# Nanobody variants against a Chloroflexota response regulator

The target was a response regulator from Chloroflexota, possibly a single domain of a larger protein. The site combined a helical face, rich in acidic side chains, with neighbouring loops and strands. All structures and binding effects described here were predicted by computation, and none was measured in a laboratory.

Target sequence: MPNILIAEDEPDLRDFLREELVEAGFTVTAVNNGADAVVAATENQIDLFLLDMLMPGLDGIQTIKVLRKIMPQTPIIGLTGYVGRGYMAEAANYNVTCLSKPIKIDDLVAEIKREL

Starting nanobody (VHH) sequence: DVQLVESGGGLVQPGGSLRLSCAASGFTFYKLYEGWFRQAPGKEREFIGAIYVHRGNIYYADSEQGRFTISRDNSKNTLYLQMNSLRPEDTAVYYCAKTDYVTYDYDDPSVYDYWGQGTLVTVSS

Co-folded model of the target and the binder:
């Protein structure tokens, strides 16, 4: 089963995403910040990263930069609650697609499957 | 195929109690938030409270302090609103709503994509 890393700092949303992705047939590694996402990437087999673009500490872009150096082939999907041109354009420089929140969970699952 | 049906509204005297029900069909247990809202004549839809279904965490509007209680019966797929110590200003159409959007904005009606038709609560002597 593919292992999805979720980086999301809101507890209800992190729990919801974990539960829904497990139901969809994935295993999940869930963290609440970008630094822990990087640490988890070095300690676990991660097949896809799902990153909230606004996180305390290392934000989504900073996290993407590190992950592209240590795991250059692993797909990354960004989630943003703010549809700012800067995040989408900057993520595109690293070949990362950002999706806007709010998003239907079924649409998110479909995008994860497409990237894998 | 998703349907929400509120019931339990009616006429009640000030100080009285009502229990509203919201029966749902076509939903799974894994939806994010289920909420109660109300709309008084001439006013915008107002958040009352919501439940995070997976863990049972309940969140109430900051203005709501202890008169209303949300609960859920998972075996009946039914959401409840127990309203006590009712006042004339509680007169409104009460709505239940559900969302499966990836969002933390449980108090924003625009993020809910499934709504009931509403049940009228009238508080008057």
């Amino acid at each position: 089963m593919p292992n999805i890393l979720i980086a999301e700092d809101e507890p209800d949303l992190r729990d919801f995403l974990r539960e829904e992705l497990v139901e969809a047939g994935f295993t999940v590694t869930a963290v609440n910040n970008g630094a822990d996402a990087v640490v988890a990437a070095t300690e676990n087999q991660i097949d896809l990263f799902l990153l909230d673009m606004l996180m305390p500490g290392l934000d989504g872009i900073q996290t993407i930069k590190v992950l592209r150096k240590i795991m250059p082939q692993t797909p990354i999907i960004g989630l943003t609650g703010y549809v700012g041109r800067g995040y989408m354009a900057e993520a595109a420089n690293y070949n990362v697609t950002c999706l806007s929140k709010p998003i239907k969970i079924d649409d998110l699952v479909a995008e994860i499957k497409r990237e894998l | 195929d998703v349907q929400l049906v509120e019931s339990g509204g009616g006429l009640v005297q000030p100080g009285g109690s009502l229990r509203l029900s919201c029966a749902a069909s076509g939903f799974t247990f894994y939806k994010l938030y289920e909420g109660w809202f109300r709309q008084a004549p001439g006013k915008e839809r107002e958040f009352i409270g919501a439940i995070y279904v997976h863990r049972g965490n309940i969140y109430y509007a900051d203005s709501e302090q202890g008169r209303f209680t949300i609960s859920r019966d998972n075996s009946k797929n039914t959401l409840y609103l127990q309203m006590n110590s009712l006042r004339p200003e509680d007169t409104a159409v009460y709505y239940c709503a559900k969302t499966d959007y990836v969002t933390y904005d449980y108090d924003d009606p625009s993020v809910y994509d499934y709504w009931g038709q509403g049940t009228l609560v009238t508080v008057s002597s």

Residues are numbered sequentially along each chain, not by an antibody scheme. In the starting model, the binder's CDR1 and CDR2 lay against the target helix bearing Asp12, Asp15, Phe16 and Glu19. CDR3 ran along the target segment from Pro102 to Ile105 and also reached target Glu10, Leu13 and Leu17. Each design was compared with its parent, the best design up to that point.

## CDR2 on the acidic helix

The H54Y mutation in CDR2 left predicted binding about the same, and the parent was kept. Binder His54 had rested against target Glu19. The tyrosine preserved that contact, reached target Phe16 and hydrogen-bonded to target Glu20, while binder Arg55 gained a salt bridge to target Glu19. The contacts did not explain why this richer interface brought no advantage.

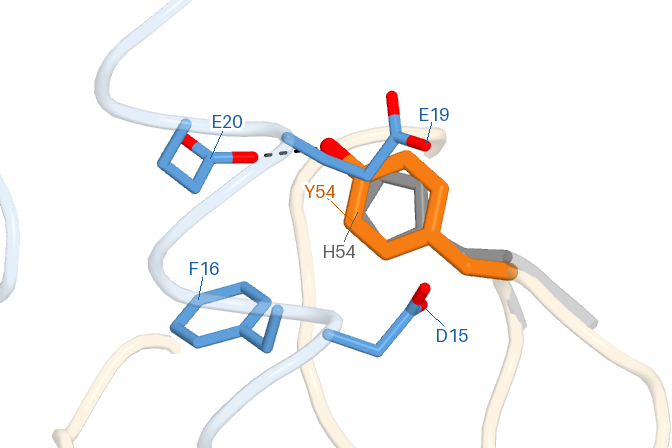
H54Y beside target Asp15, Phe16, Glu19 and Glu20, with the old side chain in gray, the new one in orange and target residues in blue. Here and below, any dashes link polar atoms that lie close in one sampled model; only those that persist from model to model count as bonds in the text.

Y52F, also in CDR2, was predicted to weaken binding greatly. Binder Tyr52 had lain across target Asp12, Asp15 and Phe16, with hydrogen bonds to Asp15 and the Phe16 backbone. The variant could not be placed reliably on the target. Since phenylalanine differs from tyrosine only in lacking the hydroxyl, that group probably mattered on this polar face of the helix.

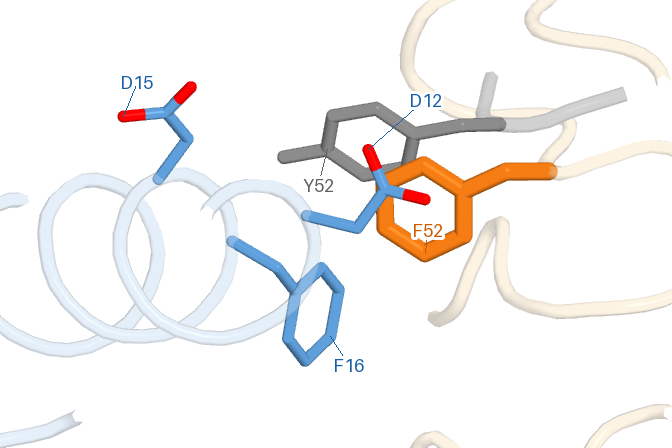
Y52F with target Asp12, Asp15 and Phe16.

## CDR3 at the acidic loop

The design carrying Y104K in CDR3 outperformed its parent in silico and replaced it. Binder Tyr104 had leaned on target Glu10, and the lysine did the same, so the direct contacts did not account for the gain. Charge was a plausible cause: target Glu10 belongs to an acidic run with Glu8 and Asp9, which should favor a flexible, positive side chain over a neutral ring.

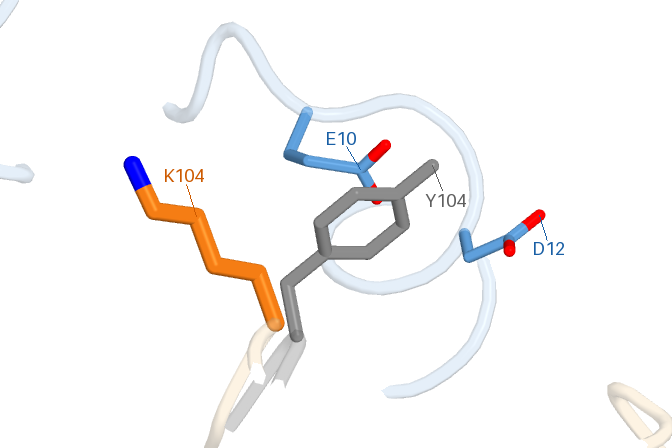
Y104K with target Glu10 and Asp12.

## CDR1 and CDR2 around target Phe16 and Glu19

K31Y in CDR1 was far inferior by the score and was set aside. Binder Lys31 had only grazed target Phe16, yet the tyrosine variant yielded no dependable model of the complex. So slight a contact did not explain the loss. The ring may have crowded its neighbours in this parent or altered the shape of the loop.

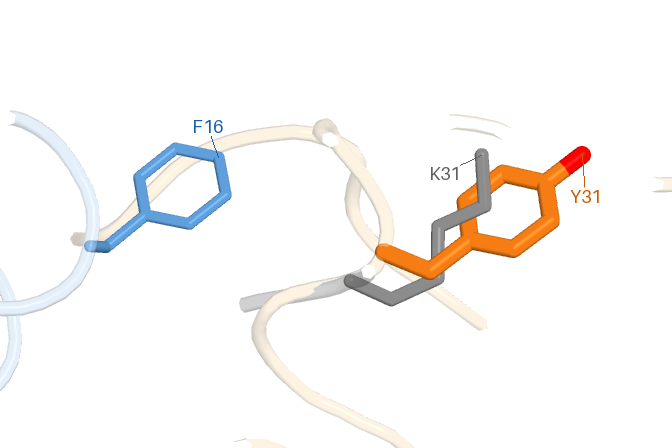
K31Y laid onto the parent's pose, next to target Phe16.

H54D in CDR2 was expected to hurt binding severely. The contact between binder His54 and target Glu19 disappeared, and the new aspartate sat close to the like charge of target Asp15. Because histidine and tyrosine had performed about equally here, repulsion from the acidic helix was a likelier cause than any special need for histidine.

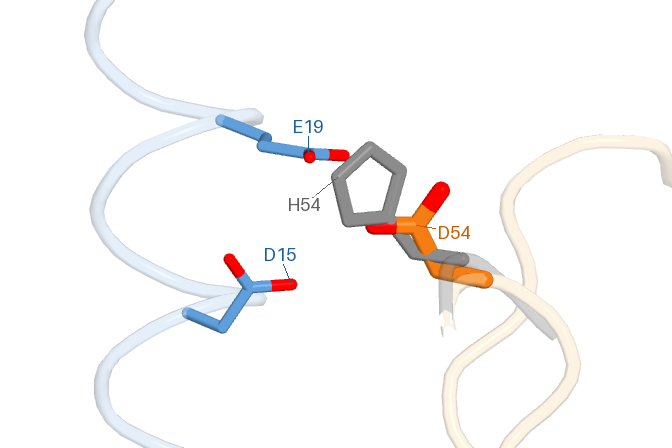
H54D with target Asp15 and Glu19.

## CDR3 beside target Lys104

D100N in CDR3 was about level with the parent by the score and was not carried forward. Binder Asp100 had formed a salt bridge with target Lys104, whereas the asparagine merely brushed target Phe16 and Ile105. The salt bridge from binder Asp113 to the same lysine was lost as well. These ion pairs apparently contributed little on balance, as can happen when the cost of shedding water offsets the attraction between charges.

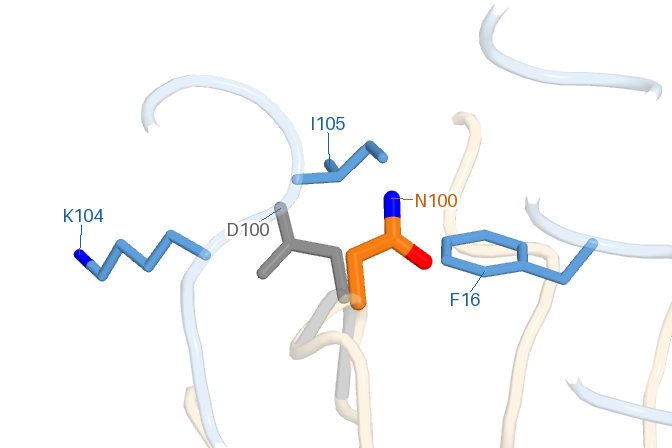
D100N with target Phe16, Lys104 and Ile105.

## The helix face and its adjoining hydrophobic patch

A design combining L32F in CDR1, Y52R in CDR2 and V102W in CDR3 underperformed badly in silico. In the parent, binder Leu32 touched target Phe16, and binder Tyr52 hydrogen-bonded to target Asp15 and the backbones of Asp12 and Phe16. Binder Val102 nestled among target Leu13, Leu17, Ile103 and Ile105. The variant had no trustworthy binding geometry. Tryptophan may have been too bulky for the valine's space, but the effects of the three mutations could not be separated.

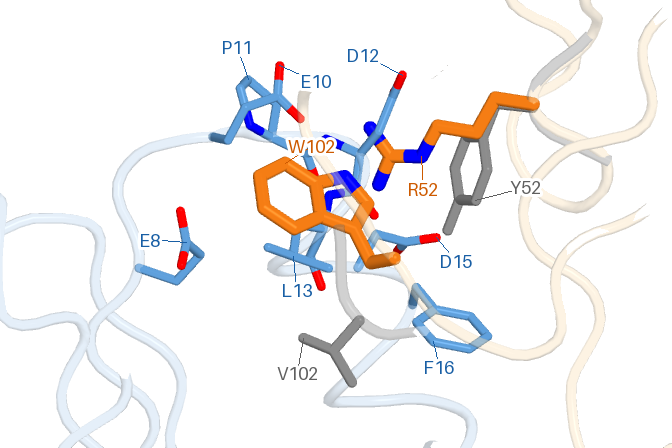
V102W and Y52R laid onto the parent's pose, with target Glu8, Glu10, Pro11, Asp12, Leu13, Asp15 and Phe16.

Together, L32F, Y33F and Y52F were predicted to weaken binding sharply. They enlarged the binder side chain next to target Phe16 and removed the hydroxyls of binder Tyr33 and Tyr52, residues that had hydrogen-bonded to target Asp12 and Asp15, respectively. The resulting model was too uncertain to show new contacts. Y52F alone had already caused a large loss, so this design said little about the other two mutations.

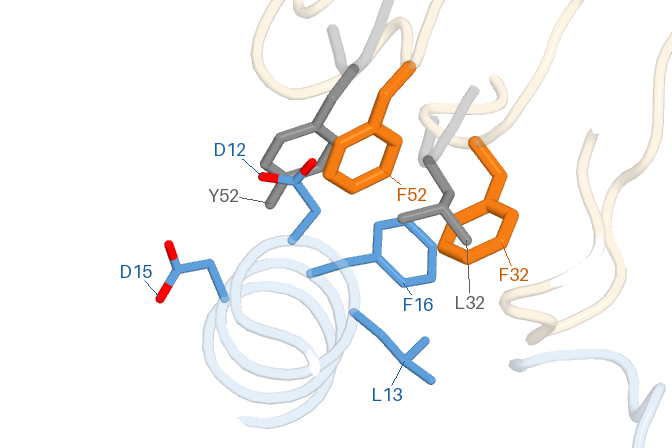
Y52F and L32F with target Asp12, Leu13, Asp15 and Phe16.

The single CDR1 mutation L32Q was far inferior to the parent by the score. Binder Leu32 had made a nonpolar contact with the ring of target Phe16, and with glutamine the nanobody found no well-defined position. The two side chains are broadly similar in size, which suggested that a polar amide was a poor partner for this aromatic surface.

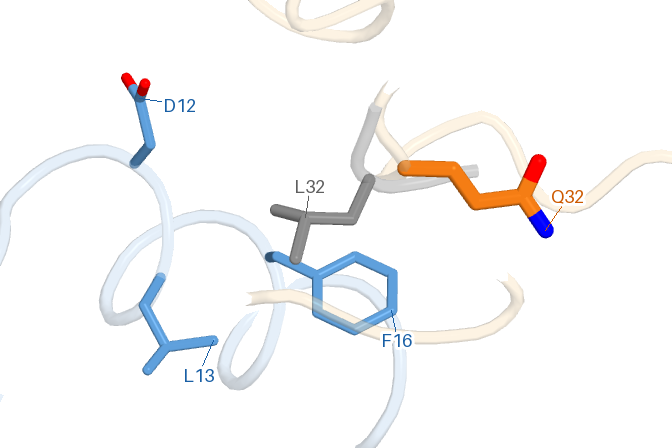
L32Q laid onto the parent's pose, with target Asp12, Leu13 and Phe16.

## Charged contacts of CDR2 and CDR3

The binder mutations R55F, D100L and K104D, made together, were expected to hurt binding greatly. In the parent, binder Arg55 formed a salt bridge with target Asp15, binder Asp100 paired with target Lys104, and the binder's own Lys104 lay against target Glu10. No reliable complex emerged for the variant. It had lost positive charges facing acidic surfaces and put a negative one in place of the lysine, a plausible explanation, although no single mutation could be blamed.

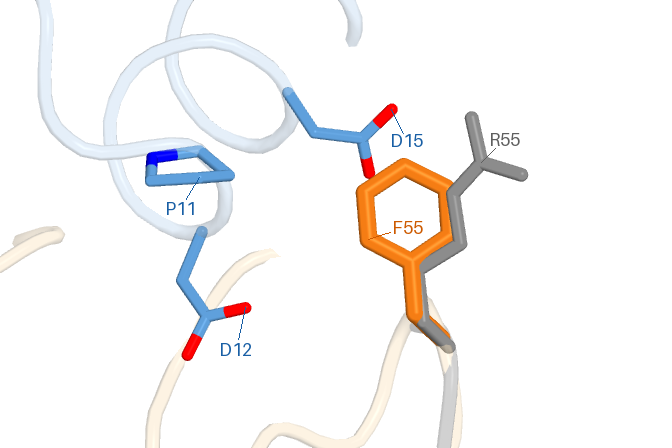
R55F laid onto the parent's pose, with target Pro11, Asp12 and Asp15.

## Contacts around target Leu13 and Phe16

With V102S in CDR3, the design underperformed by a wide margin in silico. Binder Val102 had fitted against target Leu13, Leu17, Ile103 and Ile105 while its backbone hydrogen-bonded to that of Ile103. The placement of the serine variant was uncertain. Serine can in principle make the same backbone bond, so the loss more likely came from offering a small polar side chain to a hydrophobic patch.

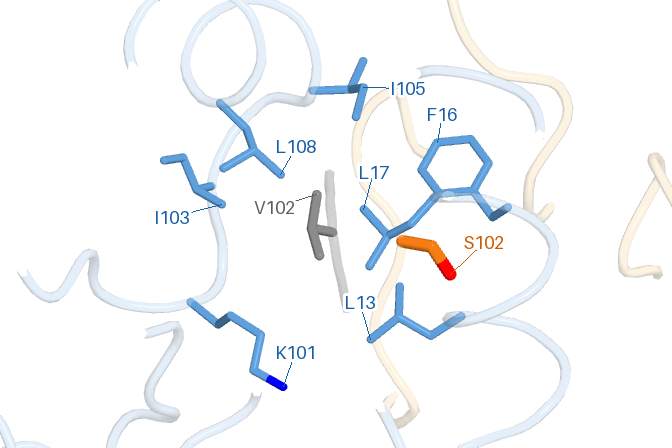
V102S laid onto the parent's pose, with target Leu13, Phe16, Leu17, Lys101, Ile103, Ile105 and Leu108.

Y52H in CDR2 was predicted to weaken binding severely. Binder Tyr52 had both covered and hydrogen-bonded to target Asp12, Asp15 and Phe16, whereas the histidine variant gave no credible arrangement on the target. Histidine is aromatic and can form hydrogen bonds, but its ring nitrogens presumably could not stand in for the tyrosine hydroxyl.

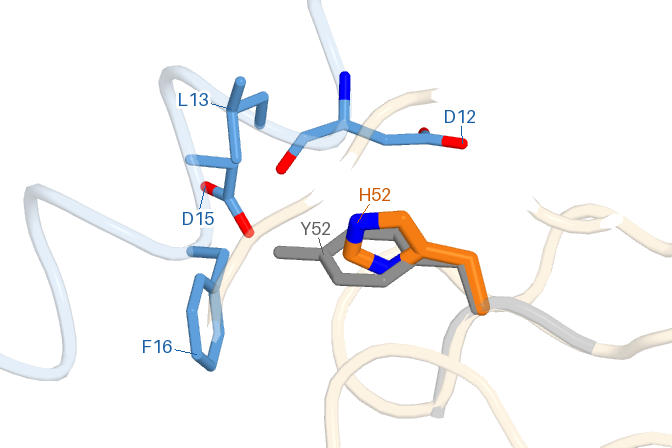
Y52H laid onto the parent's pose, with target Asp12, Leu13, Asp15 and Phe16.

A design with Y30K, Y52K and T103L, one mutation in each CDR, was greatly inferior by the score. Binder Tyr30 had only skimmed target Glu20, and binder Thr103 had made glancing contact with target Leu13 and Pro102. The new contacts could not be modelled with confidence. Replacing the closely engaged binder Tyr52 was the most obvious suspect, though this design did not isolate it.

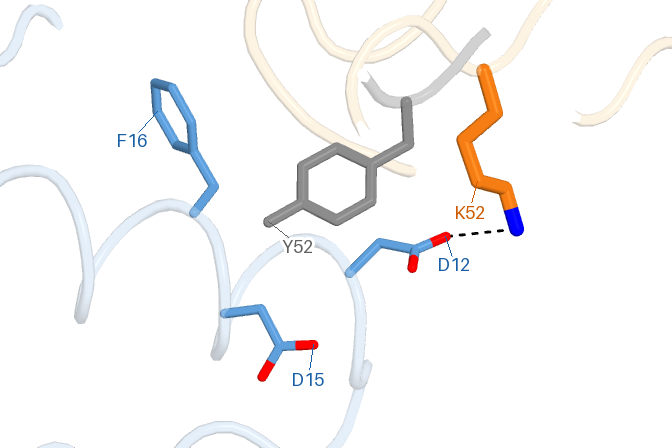
Y52K with target Asp12, Asp15 and Phe16.

## CDR3 along target Pro102 to Lys104

Y101R in CDR3 was predicted to strengthen binding greatly, and it joined Y104K in the new parent. Binder Tyr101 had lain along target Pro102, Ile103 and Lys104. Arginine kept those contacts and added a hydrogen bond to the backbone of target Pro102, while binder Tyr52 lost its bond to the backbone of target Asp12. The gain may have come from the new hydrogen bond, from added positive charge against an acidic protein, or from both.

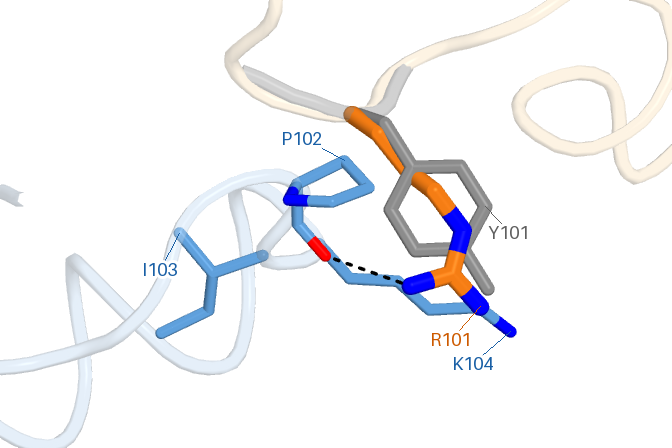
Y101R with target Pro102, Ile103 and Lys104.

R101S, at the same binder position, underperformed the new parent in silico, so arginine stayed. Serine made only faint contact with target Pro102 through Ile105 and lacked the hydrogen bond to Pro102. Binder Tyr52 regained its bond to the target Asp12 backbone, but this did not make up the difference. Serine probably offered too little reach, and it also gave up the charge.

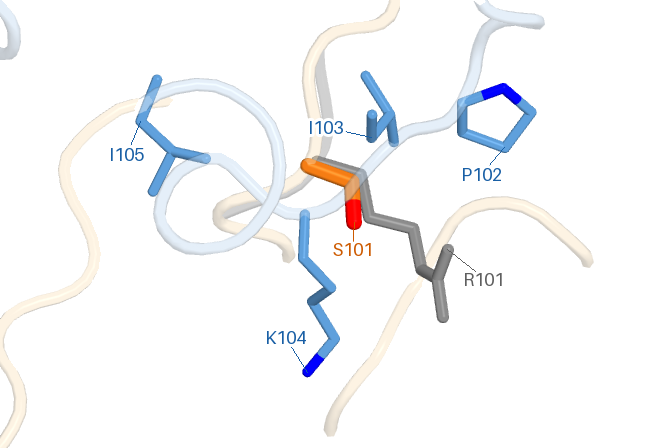
R101S with target Pro102, Ile103, Lys104 and Ile105.

## CDR1 and CDR2 from target Asp12 to Glu20

The combination of Y30S, K31Y and Y52S was superior by the score, and all three mutations passed into the parent. Binder Ser30 hydrogen-bonded to target Glu20, which Tyr30 had hardly reached, while binder Tyr31 remained as marginal to target Phe16 as the lysine had been. Binder Ser52 touched and hydrogen-bonded to target Asp12, giving up the tyrosine's contacts with Asp15 and Phe16. Nearby, binder Leu32 gained contact with target Asp12 and Leu13, and binder His54 with target Phe16. Binder Arg55 lost its close packing against target Asp15, and binder Arg101 its hydrogen bond to target Pro102.

The smaller side chains may have let the loops settle differently on the helix. Serine was also the only replacement tried at binder position 52 that retained a hydroxyl. No one mutation could be credited, however. K31Y alone had been predicted to hurt greatly, so its effect seemed to depend on the surrounding sequence.

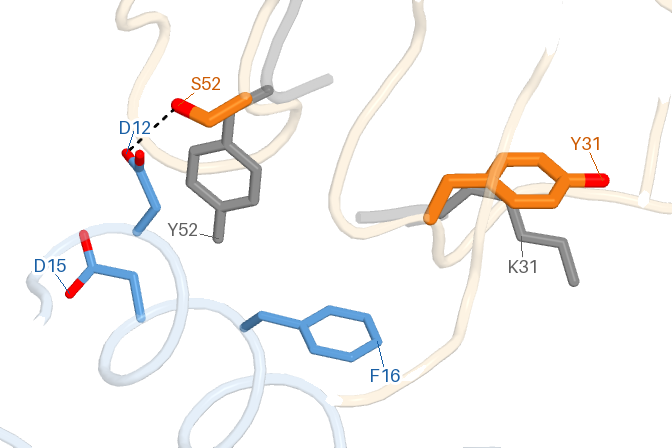
Y52S and K31Y with target Asp12, Asp15 and Phe16.

## CDR3 at the target's Pro102 loop

R101L in CDR3 was expected to hurt binding and was not kept. Like binder Arg101, the leucine lay against target Pro102, Ile103 and Lys104, so the contacts did not explain the difference. Arginine was favored even in a parent that lacked its hydrogen bond to Pro102. Its advantage over tyrosine, serine and leucine may therefore have owed something to its positive charge.

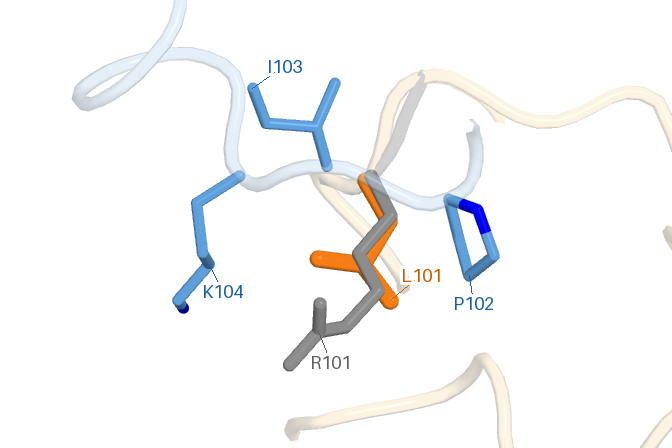
R101L with target Pro102, Ile103 and Lys104.

## The whole interface

The best design carried Y30S, K31Y, Y52S, Y101R and Y104K. It far outperformed the starting nanobody in silico, and its interface was predicted with confidence.

Final sequence: DVQLVESGGGLVQPGGSLRLSCAASGFTFSYLYEGWFRQAPGKEREFIGAISVHRGNIYYADSEQGRFTISRDNSKNTLYLQMNSLRPEDTAVYYCAKTDRVTKDYDDPSVYDYWGQGTLVTVSS

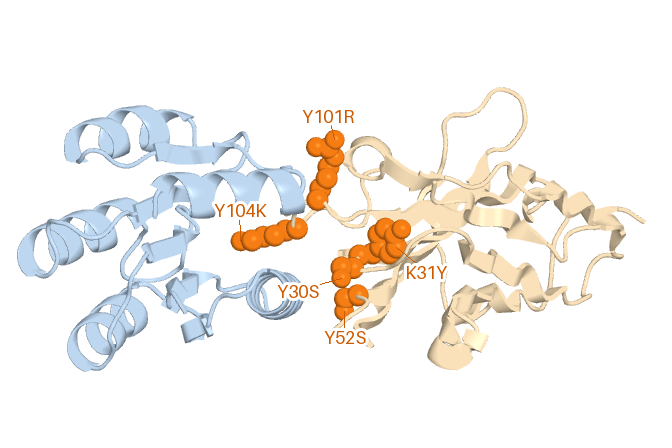
The whole final complex, with the target in pale blue, the binder in pale orange and the side chains that differ from the start as orange spheres.

In CDR3, the predictions favored a compact hydrophobic residue with long, positive side chains on either side. Binder Val102 occupied the patch formed by target Leu13, Leu17, Ile103 and Ile105, and binder Arg101 followed the Pro102 loop. In the final model, binder Lys104 formed salt bridges with target Glu8, Asp9 and Asp52, despite lying near target Lys101. The salt bridges from binder Asp100 and Asp113 to target Lys104 appeared more dispensable.

Along the helix, the predictions favored nonpolar binder Leu32 against target Phe16, surrounded by partners for the acidic residues. Binder Tyr33, Ser52, Asn57 and Tyr59 hydrogen-bonded to target Asp12, binder Arg55 paired with target Asp15, and binder Ser30 bonded to target Glu20, although these contacts were not tested individually. Binder position 52 did best with a hydroxyl, from tyrosine or, alongside the CDR1 mutations, serine. Binder position 54 accepted histidine or tyrosine.

The predictions argued against polar replacements for binder Leu32 or Val102, phenylalanine or histidine at binder position 52, K31Y on its own, and new negative charge facing the target's acidic surfaces.